Target, a PRC-barrel domain-containing protein from Euryarchaeota: MTRVFARSLSRKKVMSNDGKVIGTLKNLRVDFDSGQVVEMLVHPDASFDTSNYDMEDDKILKVSFEAVKDIKDYIVVDRYLARK

Starting nanobody, numbered sequentially along the chain: EVQLVESGGGLVQPGGSLRLSCAASGFDFDDYNMYWVRQAPGKGLEWVATIIPGLDFTYYVDSVKGRFTISRDNAKKSLYLQMNSLRAEDTAVYYCARGPIGDLPKSLEELLSYYRGQGTLVTVSS

Computed backbone of the complex, before any changes:
């Protein structure tokens, strides 16, 4: 079973490992059977081309957590692994 | 070498409190999702709580919400579980576990196959 959290989160910036700004973390989708994060829900930056990515409500970028490479000052994503 | 060592378990009466600790070494503790998982006597594994590195974000199985708090101290390389208002059904061996970044284990068995401690027993009994 998965759920989207509607909670106040750290609004960390999301960037690609090749240096592109992707957006700002809005929410997480979590599997409550295993406790693991399935995907991030990201408000895309105005400069980011979302055409090859899964979207929720045509406004929010869905990024598989498998694409995350690092989480420090910002979340680093492989933007090719994140494509639909 | 990666090590995770749980401590703080014991016998406690219903309604009581315990604080579990997990000392981590051999890896960049700050970089990894950390988990508490428990196994009640004669039962399967149950995920309890998750804390995600670098985010101010934690979440819990419904049965412990409002009673348990997961936290971490990156300077001490330690993970904690504060358990309040304990109930008999909380009796279990509690394991801390480190998840991989970028891979999603398909089960709790797979998650615990990466790195986990030996567990600490919590017994809640009158």

All structures and binding effects here were computed, and none of these binders was made or assayed.

## Candidate 1: Y35H+Y59K

Two binder tyrosines changed together. Tyr35 in CDR1 had rested against the target's Gln36, while Tyr59 in CDR2 had covered target residues Phe5, Val30, Gly35 and Val37 and hydrogen-bonded to the Gly35 backbone.

The candidate ranked far lower than the starting design, which remained the current lead. It could not be placed reliably on the target. A lysine charge may have suited that largely nonpolar patch poorly, or Tyr35 may have helped support the binding loops, but the two effects could not be separated.

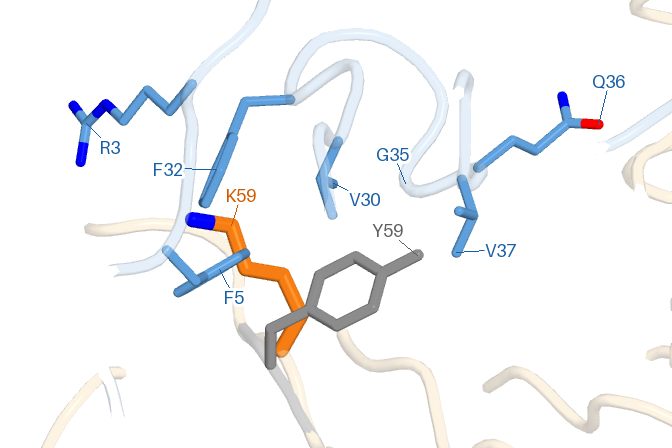
Y59K overlaid on the earlier pose near target Phe5, Val30, Gly35 and Val37, with the old side chain gray, the new one orange and target residues blue. Only one of the repeated predictions is pictured each time, with dashes for its possible hydrogen bonds; only those that persist from model to model count as bonds in the text.

## Candidate 2: Y35A+F57Y

This pair removed the binder's Tyr35 ring from beside target Gln36 and added a hydroxyl to Phe57 in CDR2, which had nestled among the target's Phe5, Leu9 and Leu28.

Together the mutations were expected to reduce affinity sharply, and neither was kept. No dependable binding mode emerged. Burying a hydroxyl among hydrophobic side chains can be costly, although the loss of Tyr35, shared with the previous candidate, was an equally plausible cause.

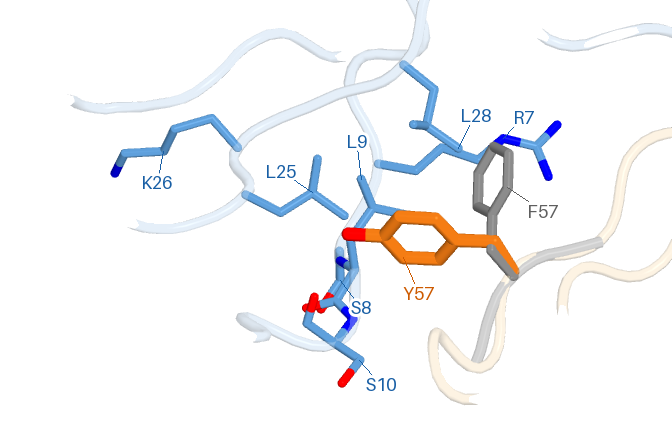
F57Y superimposed on the earlier pose, with nearby target residues including Leu9, Leu25 and Leu28.

## Candidate 3: I101V

Ile101 in the binder's CDR3, which lay against the target's Val68 and Lys69, was shortened by one carbon. The ranking was essentially unchanged, and the current lead kept isoleucine. Valine reached both of the same target residues, suggesting that a smaller branched hydrophobic side chain could do the same job.

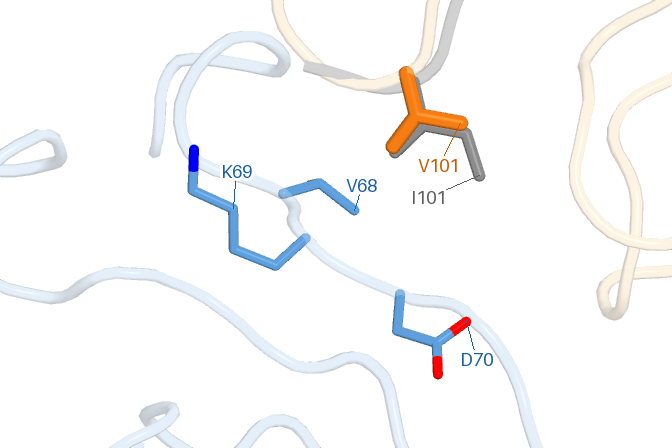
I101V beside target Val68, Lys69 and Asp70.

## Candidate 4: F57I

Here the binder's Phe57 changed alone, trading the ring that met target Phe5, Leu9 and Leu28 for a branched aliphatic group. This candidate ranked far below the current lead and was dropped.

Its position on the target was too uncertain for contacts to be assigned. Because isoleucine is also nonpolar, the result suggested that this patch needed the reach and flat shape of the phenyl ring as well as its hydrophobicity.

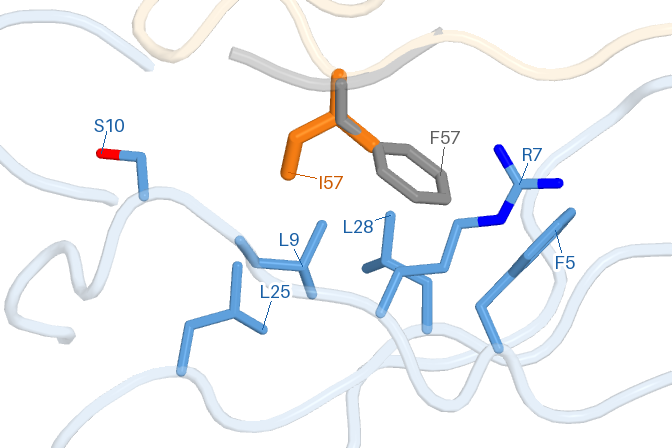
F57I overlaid on the earlier pose among target Phe5, Leu9, Leu25 and Leu28.

## Candidate 5: N33D

Asn33 in the binder's CDR1 only grazed the target's Phe65, and aspartate preserved its shape while adding a negative charge. A large reduction in affinity was expected, so asparagine stayed.

The model gave no trustworthy complex, and the faint original contact did little to explain so large an effect. A carboxylate may have been costly to strip of water beside Phe65, or the amide may have helped organize the binder's own loops.

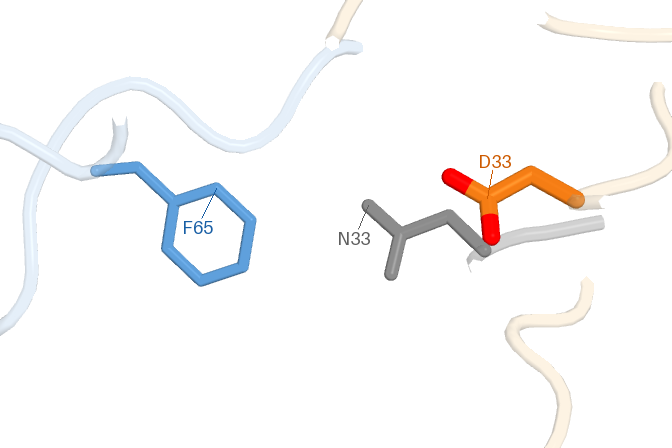
N33D next to target Phe65.

## Candidate 6: T50L

Leucine replaced Thr50 in CDR2, a binder residue that had hydrogen-bonded to the backbone of target Gly35. The mutation ranked much lower and was not carried forward.

No clear bound arrangement was found. Leucine has no hydroxyl and takes up more room than threonine, so it probably both removed the hydrogen bond and crowded a place where the binder came close to the target's main chain.

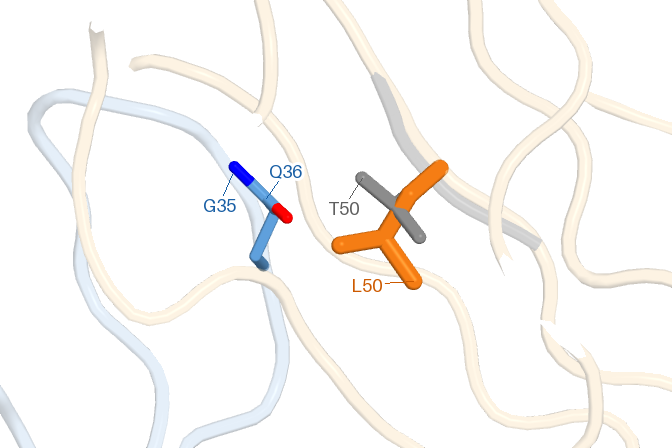
T50L laid onto the earlier pose beside target Gly35 and Gln36.

## Candidate 7: N33L+G102L

Leucines went into two lightly engaged binder positions. Asn33 had skimmed target Phe65, and Gly102 in CDR3 had brushed Phe65, Glu66 and Val68. The pair was expected to reduce affinity greatly, leaving the starting design as the current lead.

The binding geometry was again unresolved. Light contact need not mean spare room, and glycine may have permitted a close approach or a turn that leucine could not. Losing Asn33, already costly in candidate 5, could also have accounted for the result.

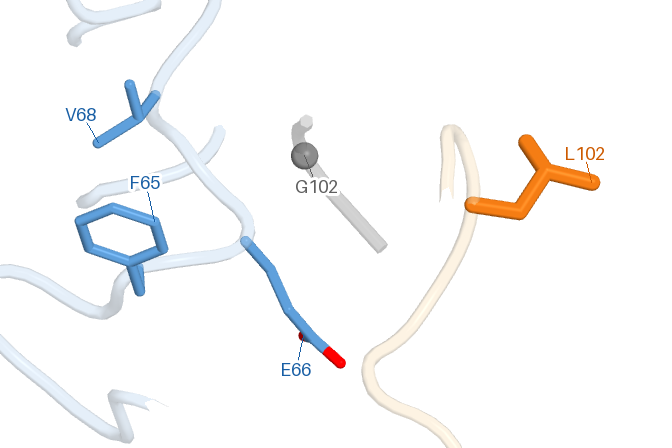
G102L superimposed on the earlier pose near target Phe65, Glu66 and Val68.

## Candidate 8: P105F

Pro105 in the binder's CDR3 had leaned on target Gln36 and formed a backbone hydrogen bond to it. With phenylalanine in its place, the candidate ranked higher and became the current lead.

Phe105 preserved both interactions with Gln36 and extended to the target's Ser34, while binder Tyr59 picked up target Phe32. The added packing may have helped, as may releasing the backbone from the constraint of the proline ring.

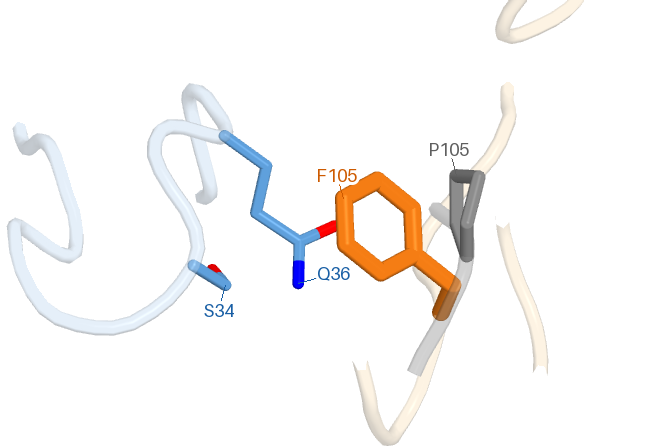
P105F alongside target Ser34 and Gln36.

## Candidate 9: F105T

The binder's new Phe105, in contact with target Ser34 and Gln36, was exchanged for a small polar threonine. Little change in affinity was expected, and phenylalanine remained in the current lead.

Thr105 gave up the packing but kept the backbone hydrogen bond and added one from its side chain to Gln36. A polar interaction apparently could stand in for the ring, so this position did not seem to require an aromatic residue.

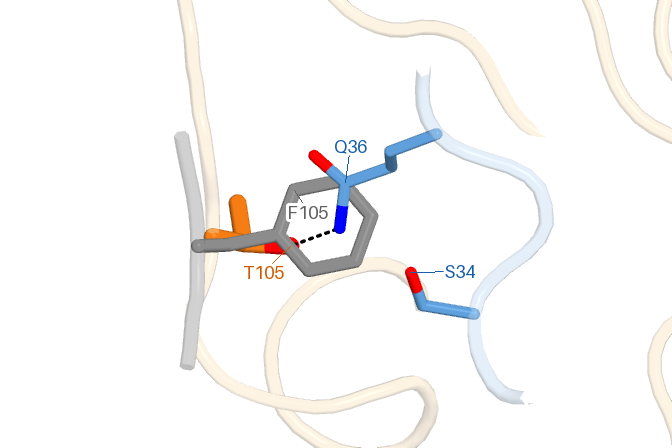
F105T with target Ser34 and Gln36.

## Candidate 10: I101D

In the current lead, binder Ile101 sat against the target's Val68. Substituting aspartate sent the candidate far down the ranking, and it was set aside.

Asp101 made no lasting contact. Elsewhere, binder Leu55 shifted from target Leu25 to Ile75, binder Phe57 left target Phe5, and binder Tyr59 lost its hydrogen bond to target Gly35. The binder's Asp103 gained a backbone hydrogen bond to target Gln36. A short, charged side chain probably suited the nonpolar surface at Val68 poorly and unsettled the fit as far away as CDR2.

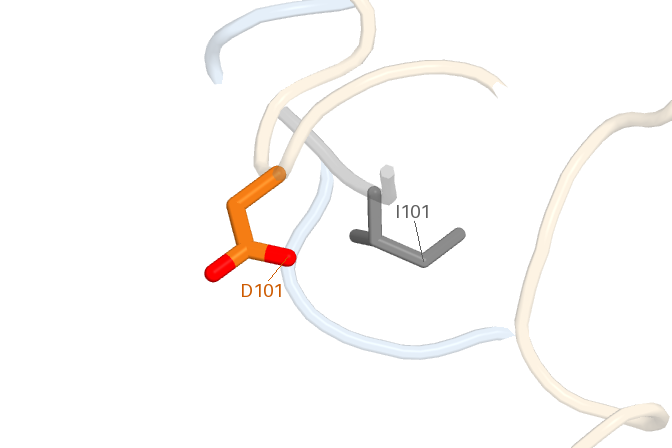
I101D with the earlier binder laid onto the new pose and no target residue near enough to draw.

## Candidate 11: P53M+I101E

Methionine replaced Pro53 in the binder's CDR2, which had scarcely reached target Ile71, while glutamate replaced Ile101 beside target Val68. The combination ranked about level with the current lead and was not adopted.

Glu101 found no stable partner, but Met53 spread across the target's Phe65, Asp70 and Ile71. Among other shifts, binder Ile52 gained target Phe65 and binder Phe105 lost target Ser34. The methionine's packing may have offset a loss at position 101, or the longer glutamate may have kept its charge in solvent more easily than aspartate. Neither mutation was examined alone.

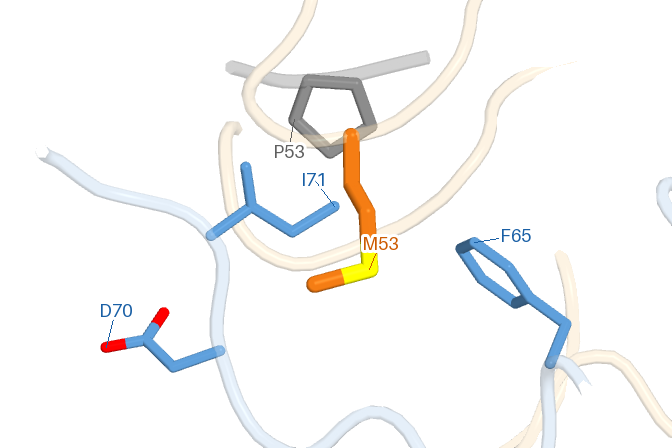
P53M beside target Phe65, Asp70 and Ile71.

## Candidate 12: P53A+D103T

Both binder positions were marginal to the interface, with Pro53 just reaching target Ile71 and Asp103 in CDR3 just reaching target Glu66. The pair was expected to enhance affinity, and both mutations joined P105F in the current lead.

Ala53 and Thr103 touched those same neighbors just as lightly, and the only new contact was between binder Tyr35 and target Gly35, so the contacts explained little. Removing a negative charge near Glu66 or relaxing CDR2 might have helped, but neither mutation could be credited individually.

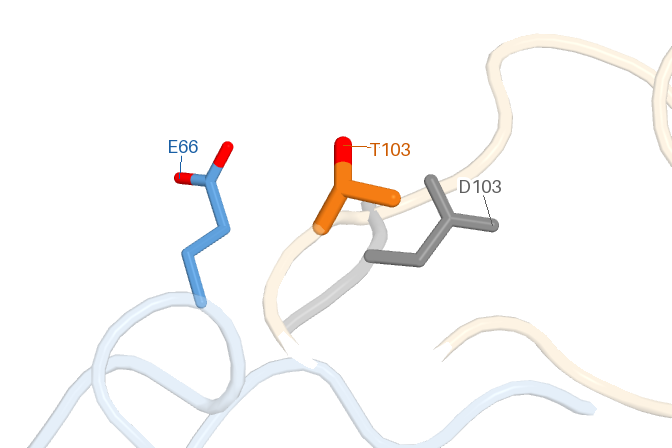
D103T near target Glu66.

## Candidate 13: G54E

Gly54 in the binder's CDR2, whose backbone had hydrogen-bonded to target Lys12, became glutamate. The ranking hardly moved, and glycine was retained.

Glu54 lay against the target's Ile71 and no longer bonded to Lys12. In CDR3, binder Gly102 gained a main-chain hydrogen bond with target Val68, and binder Leu104 met target Phe65. Gains and losses seemed to cancel, and the new charge formed no salt bridge with the nearby target lysines.

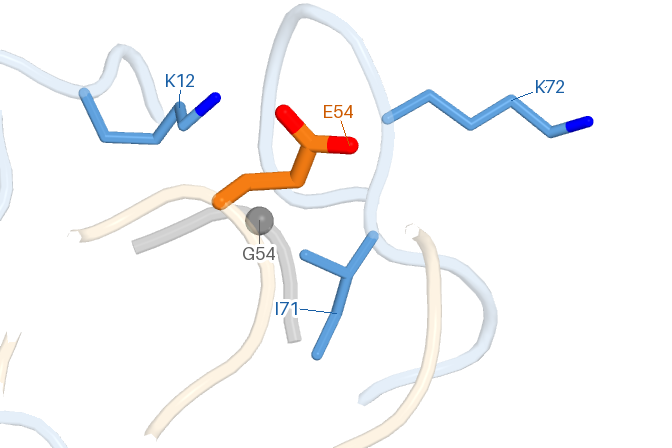
G54E among target Lys12, Ile71 and Lys72.

## Candidate 14: Y59S

Serine removed the ring of binder Tyr59, which by then covered target Val30, Phe32, Gly35 and Val37 and hydrogen-bonded to the Gly35 backbone. Affinity was expected to stay about the same, and the current lead kept its tyrosine.

Ser59 made only glancing contact with Val30 and Phe32, and binder Tyr35 lost target Gly35. However, binder Phe57 now reached the target's Val30 and Val37. That neighboring ring probably compensated, which would explain how such a well-connected residue could be replaced.

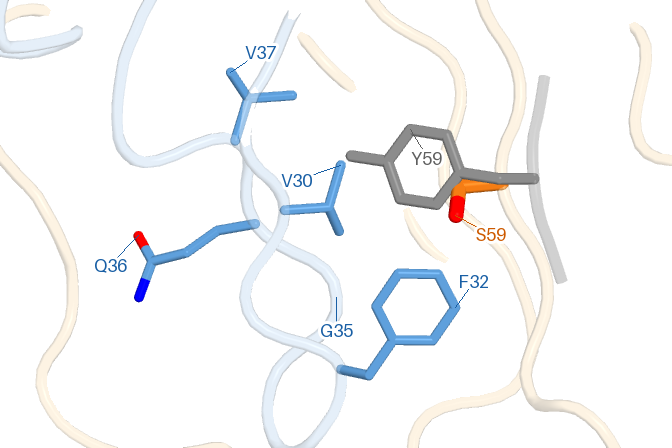
Y59S facing target Val30, Phe32, Gly35 and Val37.

## Candidate 15: P100R

Arginine replaced Pro100, a residue in the binder's CDR3 with no consistent target contact. This candidate ranked higher and took over as the current lead.

Arg100 itself only brushed target Phe65. Further along the loop, binder Ile101 gained packing against target Val68 and Ile71, and binder Leu104 moved from target Val38 to Phe65. The binder's Tyr35 lost its contacts with target Gly35 and Gln36. The benefit was probably indirect, with the loss of proline letting CDR3 present its hydrophobic side chains more effectively.

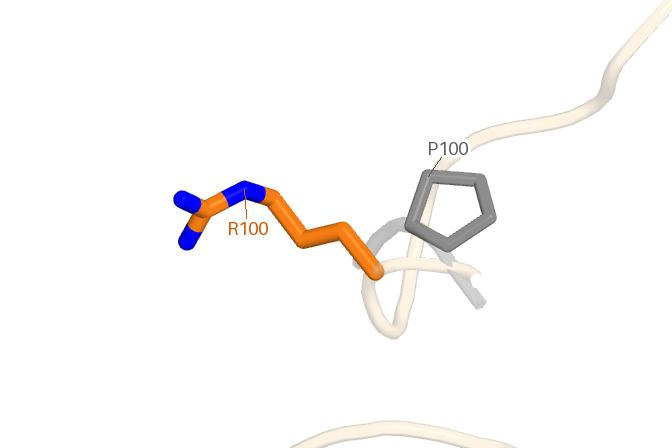
P100R, with no target residue close enough to be shown.

## Candidate 16: F105P

This mutation restored the starting proline in place of binder Phe105, which had rested on target Ser34 and Gln36 and made a backbone hydrogen bond to the latter. The reversal was expected to reduce affinity, so the current lead stood.

Pro105 still touched Gln36 but lost Ser34 and the hydrogen bond. Binder Ile101 also let go of target Val68 and Ile71, and binder Leu104 of target Phe65. New hydrogen bonds from binder Tyr35 to target Gln36 and from binder Tyr59 to the target's Val37 backbone evidently did not compensate. With phenylalanine and threonine having ranked alike, proline's restriction of the loop was the likeliest cause.

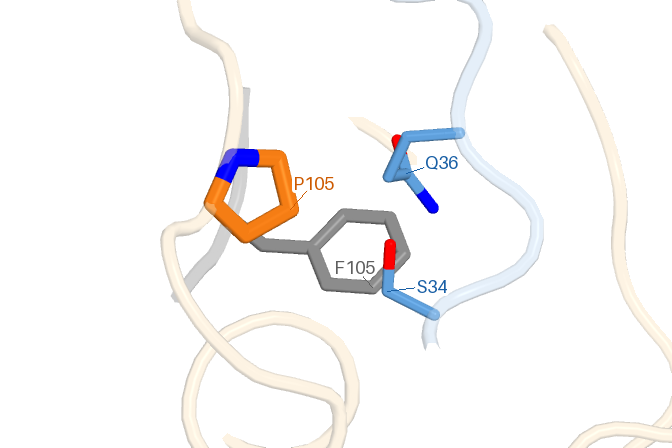
F105P next to target Ser34 and Gln36.

## The final lead and what the predictions favored

The best design overall was candidate 15, which carried P53A+P100R+D103T+P105F and ranked far higher than the starting nanobody.

Its sequence: EVQLVESGGGLVQPGGSLRLSCAASGFDFDDYNMYWVRQAPGKGLEWVATIIAGLDFTYYVDSVKGRFTISRDNAKKSLYLQMNSLRAEDTAVYYCARGRIGTLFKSLEELLSYYRGQGTLVTVSS

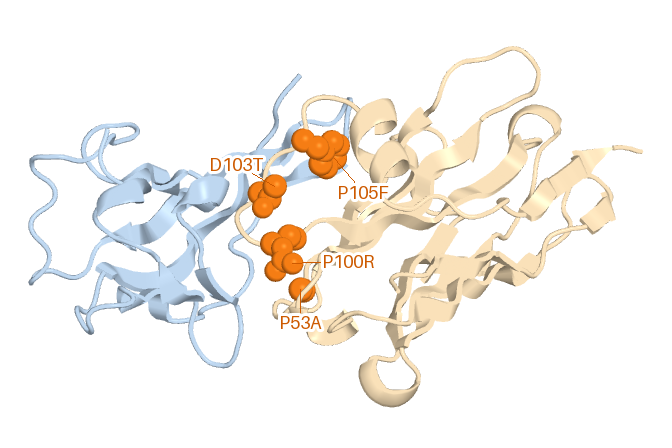
The whole final complex, with the target pale blue, the binder pale orange and the side chains that differ from the start as orange spheres.

The final interface was predicted with confidence and was largely hydrophobic. In CDR2, the predictions favored phenylalanine at position 57 against target Phe5, Leu9 and Leu28, and a small hydrogen-bonding threonine at position 50 against the target's Gly35 backbone. Binder Tyr59 covered a broad area but could give way to serine with Phe57 present.

In CDR3, they favored a branched hydrophobic residue at position 101, where isoleucine finally faced target Phe65, Val68 and Ile71. Position 105 did best with a residue that engaged target Gln36 through both backbone and side chain, whether phenylalanine or threonine. Every step up the ranking replaced a loop proline, although Ala53 was favored only as a pair with Thr103.

Other contacts were never probed by mutation. The binder's Trp47, Ile52, Leu55, Leu104 and Leu108 supplied further packing, and its Asp31 and Asp62 formed salt bridges with target Lys72 and Arg3, respectively.

The predictions argued against aspartate at binder position 33 or 101, leucine at 50, isoleucine at 57 and proline at 105. They also favored leaving the binder's Tyr35 and Gly102 alone, though that evidence came only from paired mutations.